Changing an antibody against a FecR C-terminal domain protein

The target is a bacterial FecR C-terminal domain-containing protein, or possibly one domain of it: MEYISWKDGYMQLNKATLTDVLKKIGRYYNIEFNYDAALNLQDQTCSGKLFLSDNLNDVLESFSKMTFLEYITMNDGVIYIDRPGKL

The starting binder is an antibody Fv, with heavy (HC) and light (LC) variable domains: VH: EVQLVESGGGVVQPGGSLRLSCAASGFTISSYAMHWVRQAPGKGLEWVSVIRGGRGYTYYADSVKGRFSISRDDSKNSLYLQMNSLRTEDTALYYCAKGMPDFRYKPTEQINAMDVWGQGTTVTVSS VL: QSVLTQPPSASGTPGQRVTISCSGSSSRIARLLVNWYQQLPGTAPKLLIYSNNKRPSGVPDRFSGSKSGTSASLAISGLQSEDEADYYCAAEISNKRAVFGGGTKLTVL

Backbone model:
Amino acid sequence: MEYISWKDGYMQLNKATLTDVLKKIGRYYNIEFNYDAALNLQDQTCSGKLFLSDNLNDVLESFSKMTFLEYITMNDGVIYIDRPGKL
Amino acid sequence: EVQLVESGGGVVQPGGSLRLSCAASGFTISSYAMHWVRQAPGKGLEWVSVIRGGRGYTYYADSVKGRFSISRDDSKNSLYLQMNSLRTEDTALYYCAKGMPDFRYKPTEQINAMDVWGQGTTVTVSS
Amino acid sequence: QSVLTQPPSASGTPGQRVTISCSGSSSRIARLLVNWYQQLPGTAPKLLIYSNNKRPSGVPDRFSGSKSGTSASLAISGLQSEDEADYYCAAEISNKRAVFGGGTKLTVL
Repeated sequence: MEYISWKDGYMQLNKATLTDVLKKIGRYYNIEFNYDAALNLQDQTCSGKLFLSDNLNDVLESFSKMTFLEYITMNDGVIYIDRPGKL
Repeated sequence: EVQLVESGGGVVQPGGSLRLSCAASGFTISSYAMHWVRQAPGKGLEWVSVIRGGRGYTYYADSVKGRFSISRDDSKNSLYLQMNSLRTEDTALYYCAKGMPDFRYKPTEQINAMDVWGQGTTVTVSS
Repeated sequence: QSVLTQPPSASGTPGQRVTISCSGSSSRIARLLVNWYQQLPGTAPKLLIYSNNKRPSGVPDRFSGSKSGTSASLAISGLQSEDEADYYCAAEISNKRAVFGGGTKLTVL
């Protein structure tokens, strides 16, 4: 019952794993995410609408609010993901 | 020449309000992250707030969240800081600062690199 | 309470090389992008270094930035009396918030 679909400027998420969501965002914007395997993001899911815009930072803010993860930009556009308070 | 000029500082009692202004010239503020940074007398720099380019998402230091509101008026090329429920620890010189370009598809590692600063405006909160 | 820790003071004599350190409250400073600011007495801060090691136009190459392990460093070579100032490291922390270190007062002897 899990899926990610693109429609009308958003991704529809239905119990989508966080690693799959990040992978789709990364492909759409041509960016790379990095995070510690100990976060176990492949075991976490989210549901809702993730609106995609021509401003990547808006998308990352929406993802952060939906998942309660934090992010920071590294050299060469790599985005590092971690739990609150760890960045 | 790129220039930032702050105004609106003054003396207020605790619980009072002030609105700081920052007039920008030589660039379009809606294309850049714009910051407020403060420095209490004899102390170091403390970041207060940013408004992002474009849509203008805002972020605040925990110490001011819920009390301060950053905004801009693109037609006047001006940045503002509304300060409510002021406390004595808010006493500081408040600087306006320009960040780097705030782009849409490429994350900018430089958003918090503040390359142009104003001279600051003084806020004193005392009873 | 600073997330970034700097020594409160540093000193050197003209012509020497001085290094000012900046360490994070966690072991993650190696992943942060660090900026450095100079604040001469009575003036606004000036950006010296951004993104760990890049110099803005007009900053002399005797100022350099680096990171090693869990700390970042500002190096000033060929120290001059006009380098006497406060120096701040800064970084972006989660969700695009910025933070400054506590500052280092550099004295030129």

The site includes helical residues Y28, Y29 and much of L56 to K65, strand residues such as F51, E70 to M74 and Y80, and loop residues such as L52 to N55, N75, K86 and L87. Binder residues carry HC or LC, and all others belong to the target. Numbering runs sequentially along each chain, without an antibody scheme.

All structures and binding outcomes here are computed predictions, with none measured in an experiment. Each candidate is built on the best design so far, called the reference, and compared with it. The first reference is the starting binder, which cannot be placed reliably on the target.

Problem. Does HC Y59->W + LC L32->F loosen the hold on the target?

Solution. Yes, the predicted hold is reduced. Both changes add aromatic bulk, in CDR-H2 and CDR-L1 respectively. The placement stays uncertain, so contacts cannot explain the loss, and the reference stands.

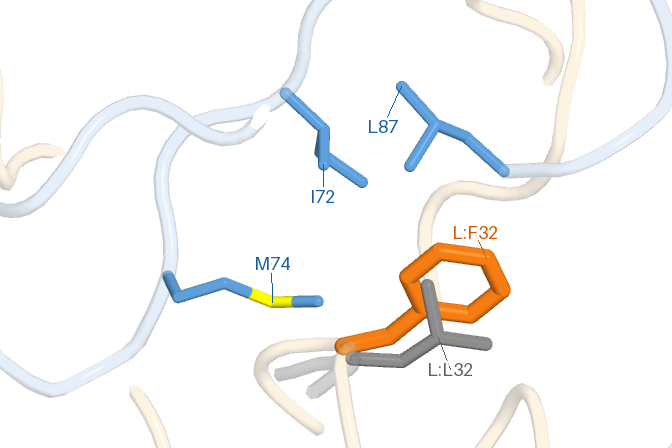
LC L32->F near target I72, M74 and L87, with the old side chain gray, the new one orange and target residues blue. The close-ups each come from a single predicted structure, whose polar contacts are dashed; the text goes by what most predictions agree on, which may be fewer bonds.

Problem. Is LC R31->L likely to harm binding?

Solution. No, it is predicted to be about neutral. CDR-L1 trades a positive charge for a hydrophobic side chain without finding a dependable fit. The change is not kept.

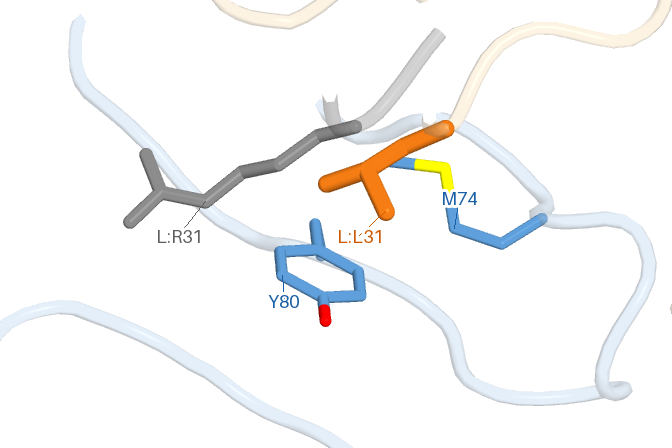
LC R31->L near target M74 and Y80.

Problem. In which direction does LC R28->S + LC N95->I push binding?

Solution. Downward, in the prediction. CDR-L1 loses a long charged side chain and CDR-L3 loses a hydrogen-bonding amide. There are no trustworthy contacts to compare, and both changes are dropped.

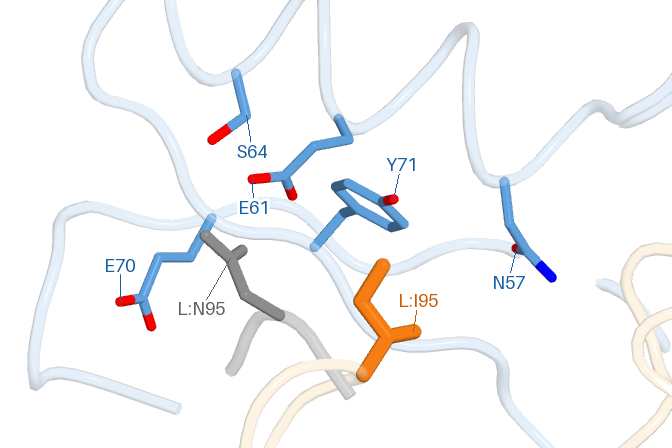
LC N95->I near target N57, E61, S64, E70 and Y71.

Problem. Does binding survive LC S94->I intact?

Solution. No, predicted binding weakens. A branched hydrocarbon replaces a small hydroxyl in CDR-L3. Either bulk or lost polarity could matter, but the unsettled placement cannot tell us. The reference stays.

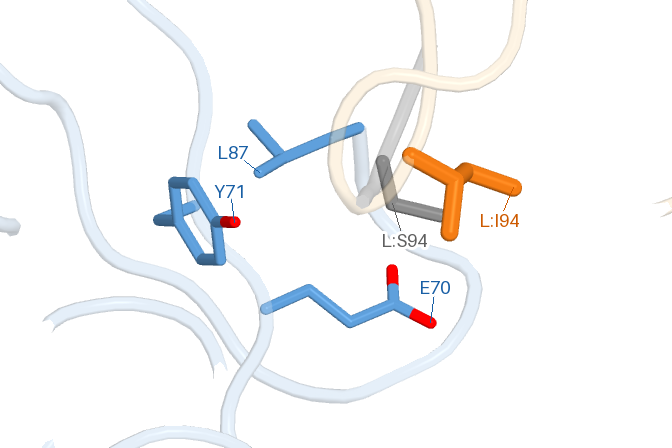
LC S94->I near target E70, Y71 and L87.

Problem. Suppose we introduce LC S94->N. What happens to binding?

Solution. Predicted binding decreases, again without a reliable placement. Asparagine is polar and still does worse than serine, so polarity alone seems insufficient and small size may matter. Serine stays.

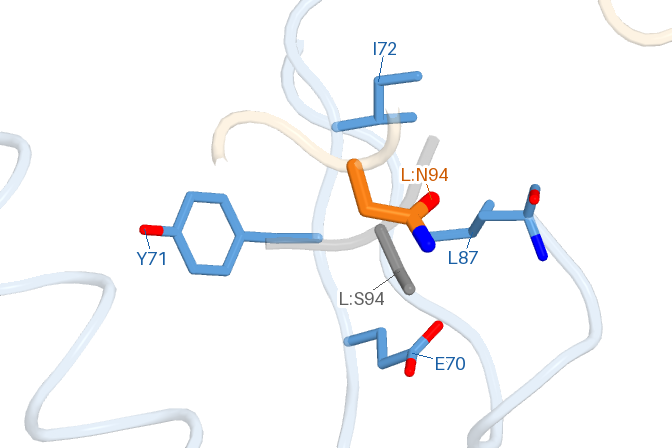
LC S94->N near target E70, Y71, I72 and L87.

Problem. Does HC R52->S + HC R55->K + HC Y57->K + LC S94->K reduce the hold on the target?

Solution. Yes, the modelled hold is reduced. CDR-H2 gives up its arginines and an aromatic ring, while CDR-L3 gains a long positive side chain. No dependable contacts point to a cause, and the candidate is set aside.

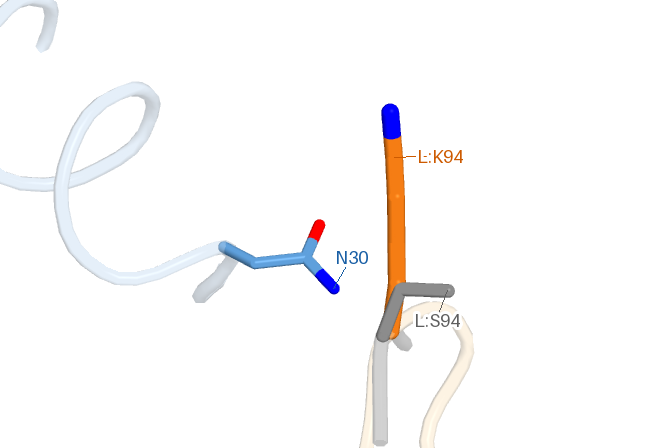
LC S94->K near target N30, with the old binder laid onto the new pose.

Problem. Is HC Y57->R + HC D102->E + LC L32->A + LC N95->E likely to be harmful?

Solution. Yes, the prediction is weaker binding. These changes alter charge or size in CDR-H2, H3, L1 and L3 together. The binding arrangement remains unclear, so the starting binder is still the reference.

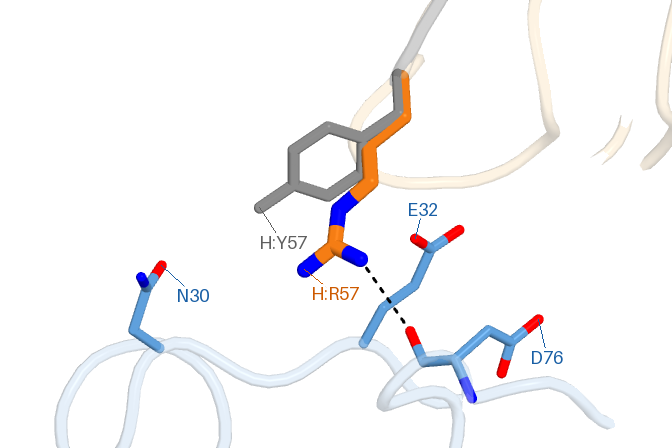
HC Y57->R near target N30, E32 and D76, with the old binder laid onto the new pose.

Problem. Which way does HC D102->N + HC F103->S + HC A113->I + LC A98->L push binding?

Solution. Sharply upward, in the prediction, and the binder now takes a definite position. In CDR-H3, HC N102 rests against target N55, and the backbone of HC S103 hydrogen-bonds to that of L56. HC I113 and LC L98 make no lasting contact with the target.

Removing a negative charge may ease the approach to acidic D54 and D58, and losing the phenyl ring may let the backbone come closer. No change is tested alone, so the credit is shared. This candidate becomes the reference.

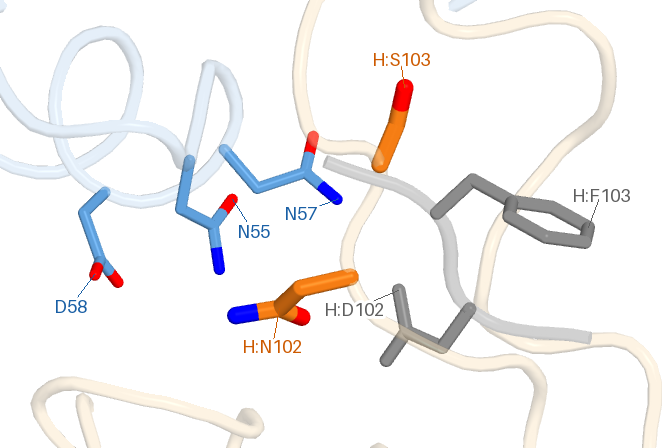
HC D102->N + HC F103->S near target N55, N57 and D58.

Problem. Does binding survive LC I93->F + LC S94->N intact?

Solution. No, predicted binding weakens greatly. In the reference, CDR-L3 uses LC S94 to hydrogen-bond to target E70 and lie against E70 and L87, while LC I93 only grazes I72 and L87. With both enlarged, the placement becomes unreliable. Crowding beside the strand is a plausible cause, consistent with the earlier losses at LC S94. The reference stays.

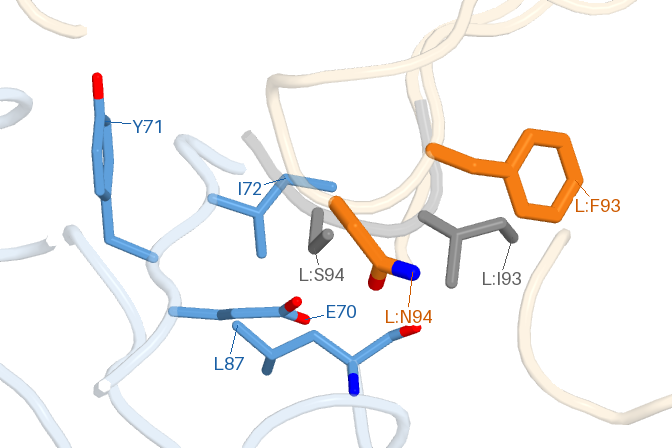
LC S94->N + LC I93->F near target E70, Y71, I72 and L87.

Problem. If we introduce HC K106->D, what happens to binding?

Solution. Predicted binding decreases. Neither residue keeps steady contact with the target from this CDR-H3 position. Elsewhere, LC K96 moves from target E70 to N57, LC N95 settles against E70, and LC L32 meets M74. The charge reversal may act indirectly, but these shifts do not clearly explain the loss. It is not adopted.

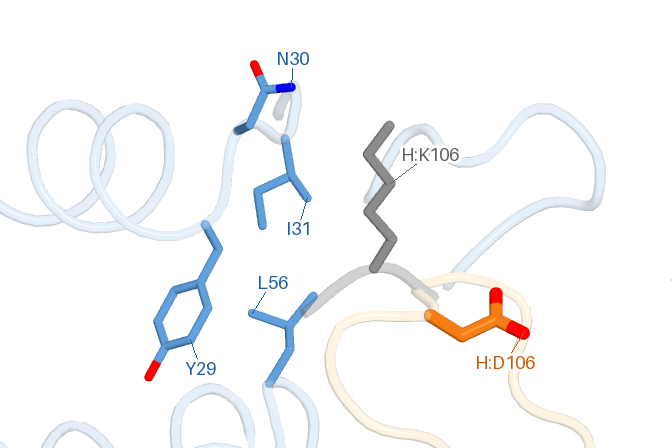
HC K106->D near target Y29, N30, I31 and L56.

Problem. Does HC G53->R + HC Y57->F + HC N102->D + LC L33->V loosen the hold?

Solution. Yes, the predicted hold is reduced. HC F57 still lies against target E61 and K65 and reaches D58, but lacks the hydroxyl for tyrosine's hydrogen bond to S62. HC R53 loses glycine's faint contact with D58. HC R52 trades its salt bridge with E61 for one with D58, and HC R55 leaves D58.

There are gains too: HC D102 and HC R52 hydrogen-bond to N55, and LC V33 touches N75 as well as M74. The disturbed CDR-H2 contacts with the helix may outweigh these, though the changes cannot be separated. None is kept.

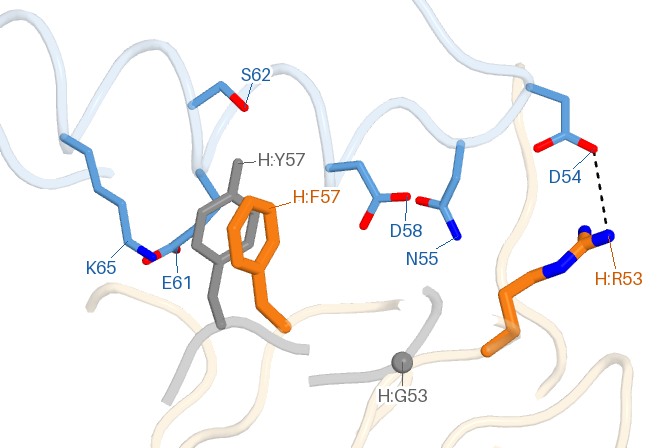
HC Y57->F + HC G53->R near target D54, N55, D58, E61, S62 and K65.

Problem. Is HC T108->P + LC E92->A likely to harm binding?

Solution. No, it is predicted to be beneficial. HC T108 has no stable target contact, whereas HC P108 makes a backbone hydrogen bond with T73. In CDR-L3, LC A92 only brushes I72, which the glutamate lies against, and HC I111 now meets that residue. HC G54 and HC Y57 gain contact with D58, while HC Y105 leaves Y29 and LC S94 leaves L87.

Proline may stiffen CDR-H3 usefully, and alanine may spare hydrophobic I72 a charged neighbour. The pair is carried forward as the new reference.

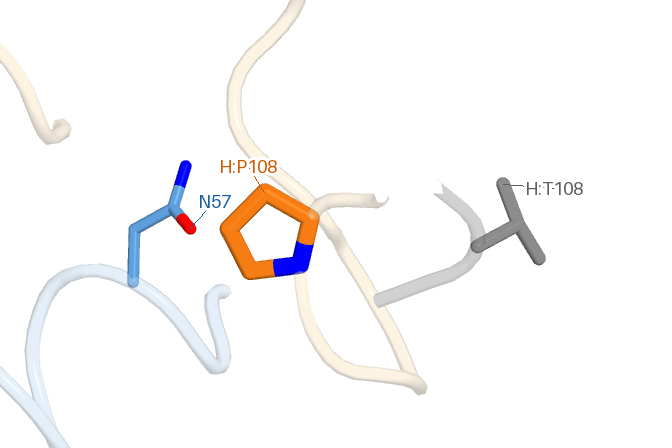
HC T108->P near target N57, with the old binder laid onto the new pose.

Problem. In which direction does HC R104->G + HC K106->T + LC R28->E + LC N95->I push binding?

Solution. Steeply downward, in the prediction, with no dependable placement left. In the reference, HC R104 forms a salt bridge with target D54, LC R28 hydrogen-bonds to the K86 backbone and rests on L87, and HC K106 just grazes I31 and L56. LC N95 hydrogen-bonds to E61, S64 and the Y71 backbone, linking helix and strand. Removing so much polar chemistry probably explains the loss. The reference stands.

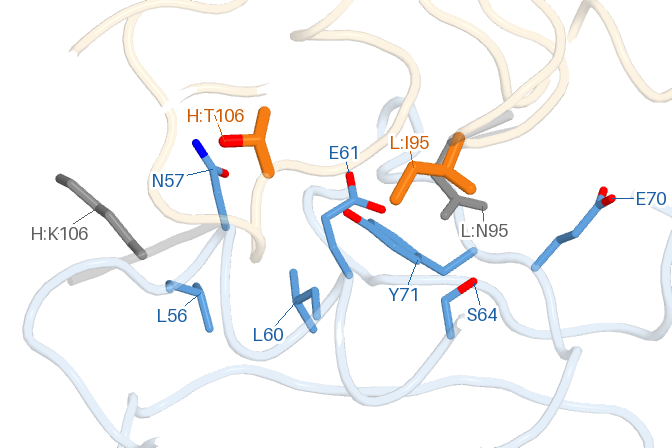
LC N95->I + HC K106->T near target L56, N57, L60, E61, S64, E70 and Y71, with the candidate laid onto the earlier design's pose.

Problem. Does binding survive HC R52->P + HC S103->D + HC Y105->D + LC N95->R intact?

Solution. No, predicted binding falls heavily and the placement becomes uncertain. Proline cannot make the salt bridge from HC R52 to target E61. The aspartates replace HC S103, backbone-bonded to L56, and HC Y105, hydrogen-bonded to D54, so they may be repelled by that acidic stretch. Arginine may be too long to stand in for LC N95. The candidate is dropped.

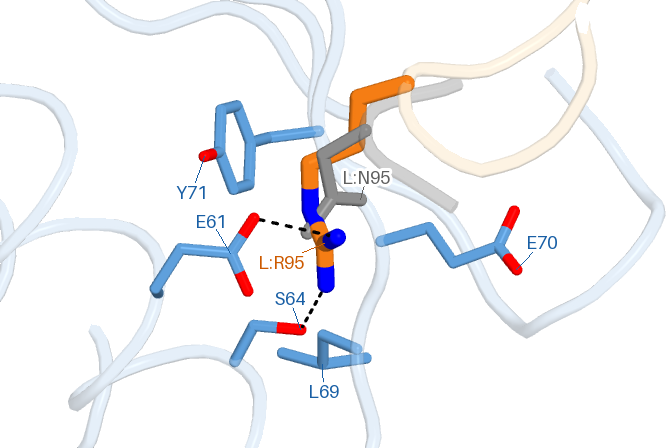
LC N95->R near target E61, S64, L69, E70 and Y71.

Problem. Suppose we introduce HC R52->L + HC N102->G + LC L32->I + LC N95->V. What happens?

Solution. Predicted binding decreases greatly, and no clear fit remains. The new side chains cannot reproduce the salt bridge from HC R52 to target E61, the hydrogen bond from HC N102 to N57, or the amide bonding of LC N95. LC L32 only skims N75, so its replacement seems a less likely cause. The reference stays.

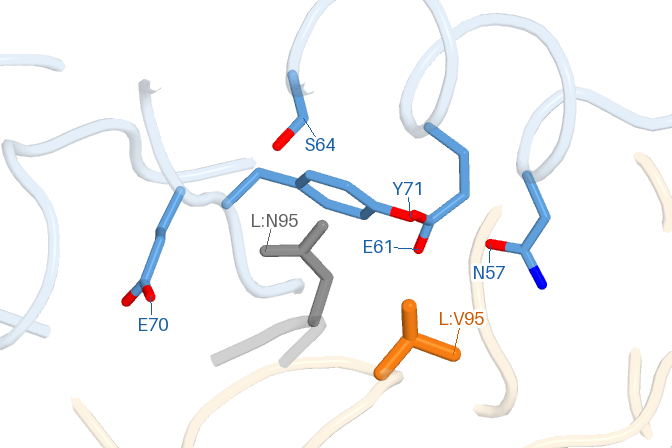
LC N95->V near target N57, E61, S64, E70 and Y71.

Problem. Does HC E109->V + LC N95->I reduce the hold on the target?

Solution. Yes, the modelled hold is greatly reduced and the binder loses its defined position. HC E109 in CDR-H3 touches target T73 only lightly, so suspicion falls on losing the LC N95 amide. Every candidate replacing that asparagine does worse, although each carries other changes too. Both changes are dropped.

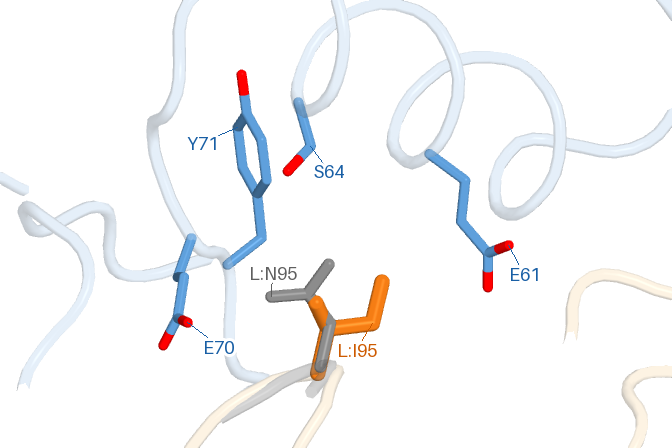
LC N95->I near target E61, S64, E70 and Y71.

Problem. Is HC K106->D likely to harm binding in the present reference?

Solution. No, here it is predicted to be beneficial. Lysine grazes target I31 and L56, and aspartate grazes only L56. Nearby, HC P108 settles against N57 and HC E109 against T73, while backbone hydrogen bonds from HC G54 and HC R55 to D58, and from HC S103 to L56, disappear.

The contacts give no simple explanation. The same change lowers predicted binding before HC T108->P + LC E92->A is present, so its effect seems to depend on the surrounding loops. This candidate becomes the reference.

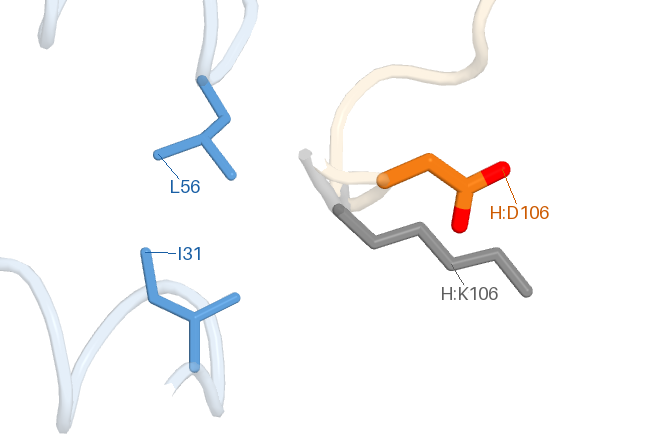
HC K106->D near target I31 and L56.

That reference is the best design overall: VH: EVQLVESGGGVVQPGGSLRLSCAASGFTISSYAMHWVRQAPGKGLEWVSVIRGGRGYTYYADSVKGRFSISRDDSKNSLYLQMNSLRTEDTALYYCAKGMPNSRYDPPEQINIMDVWGQGTTVTVSS VL: QSVLTQPPSASGTPGQRVTISCSGSSSRIARLLVNWYQQLPGTAPKLLIYSNNKRPSGVPDRFSGSKSGTSASLAISGLQSEDEADYYCAAAISNKRLVFGGGTKLTVL

It carries HC D102->N + HC F103->S + HC K106->D + HC T108->P + HC A113->I + LC E92->A + LC A98->L. Its predicted binding is far better than the starting binder's, with moderate confidence in the interface.

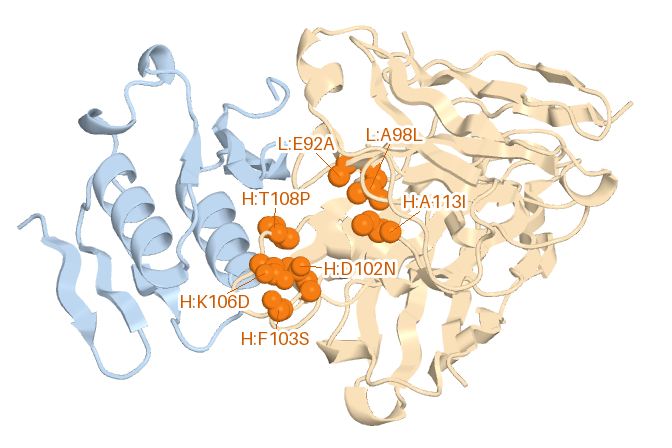
The final complex, with the target pale blue, the binder pale orange and side chains that differ from the start as orange spheres.

What does this target want? Between its helix and strand, the predictions favor a compact amide at LC N95, bonding to E61, S64 and Y71, beside a small hydroxyl at LC S94 for E70. Along the acidic stretch they favor positive and aromatic hydroxyl side chains: HC R52 pairs with E61, HC R55 pairs with D54, and HC Y57 and HC Y59 hydrogen-bond to S62 and E61 respectively while lying against K65.

In CDR-H3 they favor the combination of neutral HC N102, small HC S103 and rigid HC P108, with HC D106 helping only in the later design. HC R104 bonds to the L52 and L56 backbones, and HC Y105 rests on Y29. In CDR-L1, hydrophobic LC L32 and LC L33 cover M74, while LC R28 and LC R31 reach the K86 and L87 backbones and Y80. Most of these roles are inferred from contacts or grouped changes.

The predictions argue against enlarging LC S94, replacing LC N95, or stripping away the arginines and tyrosines that meet D54, E61 and S62.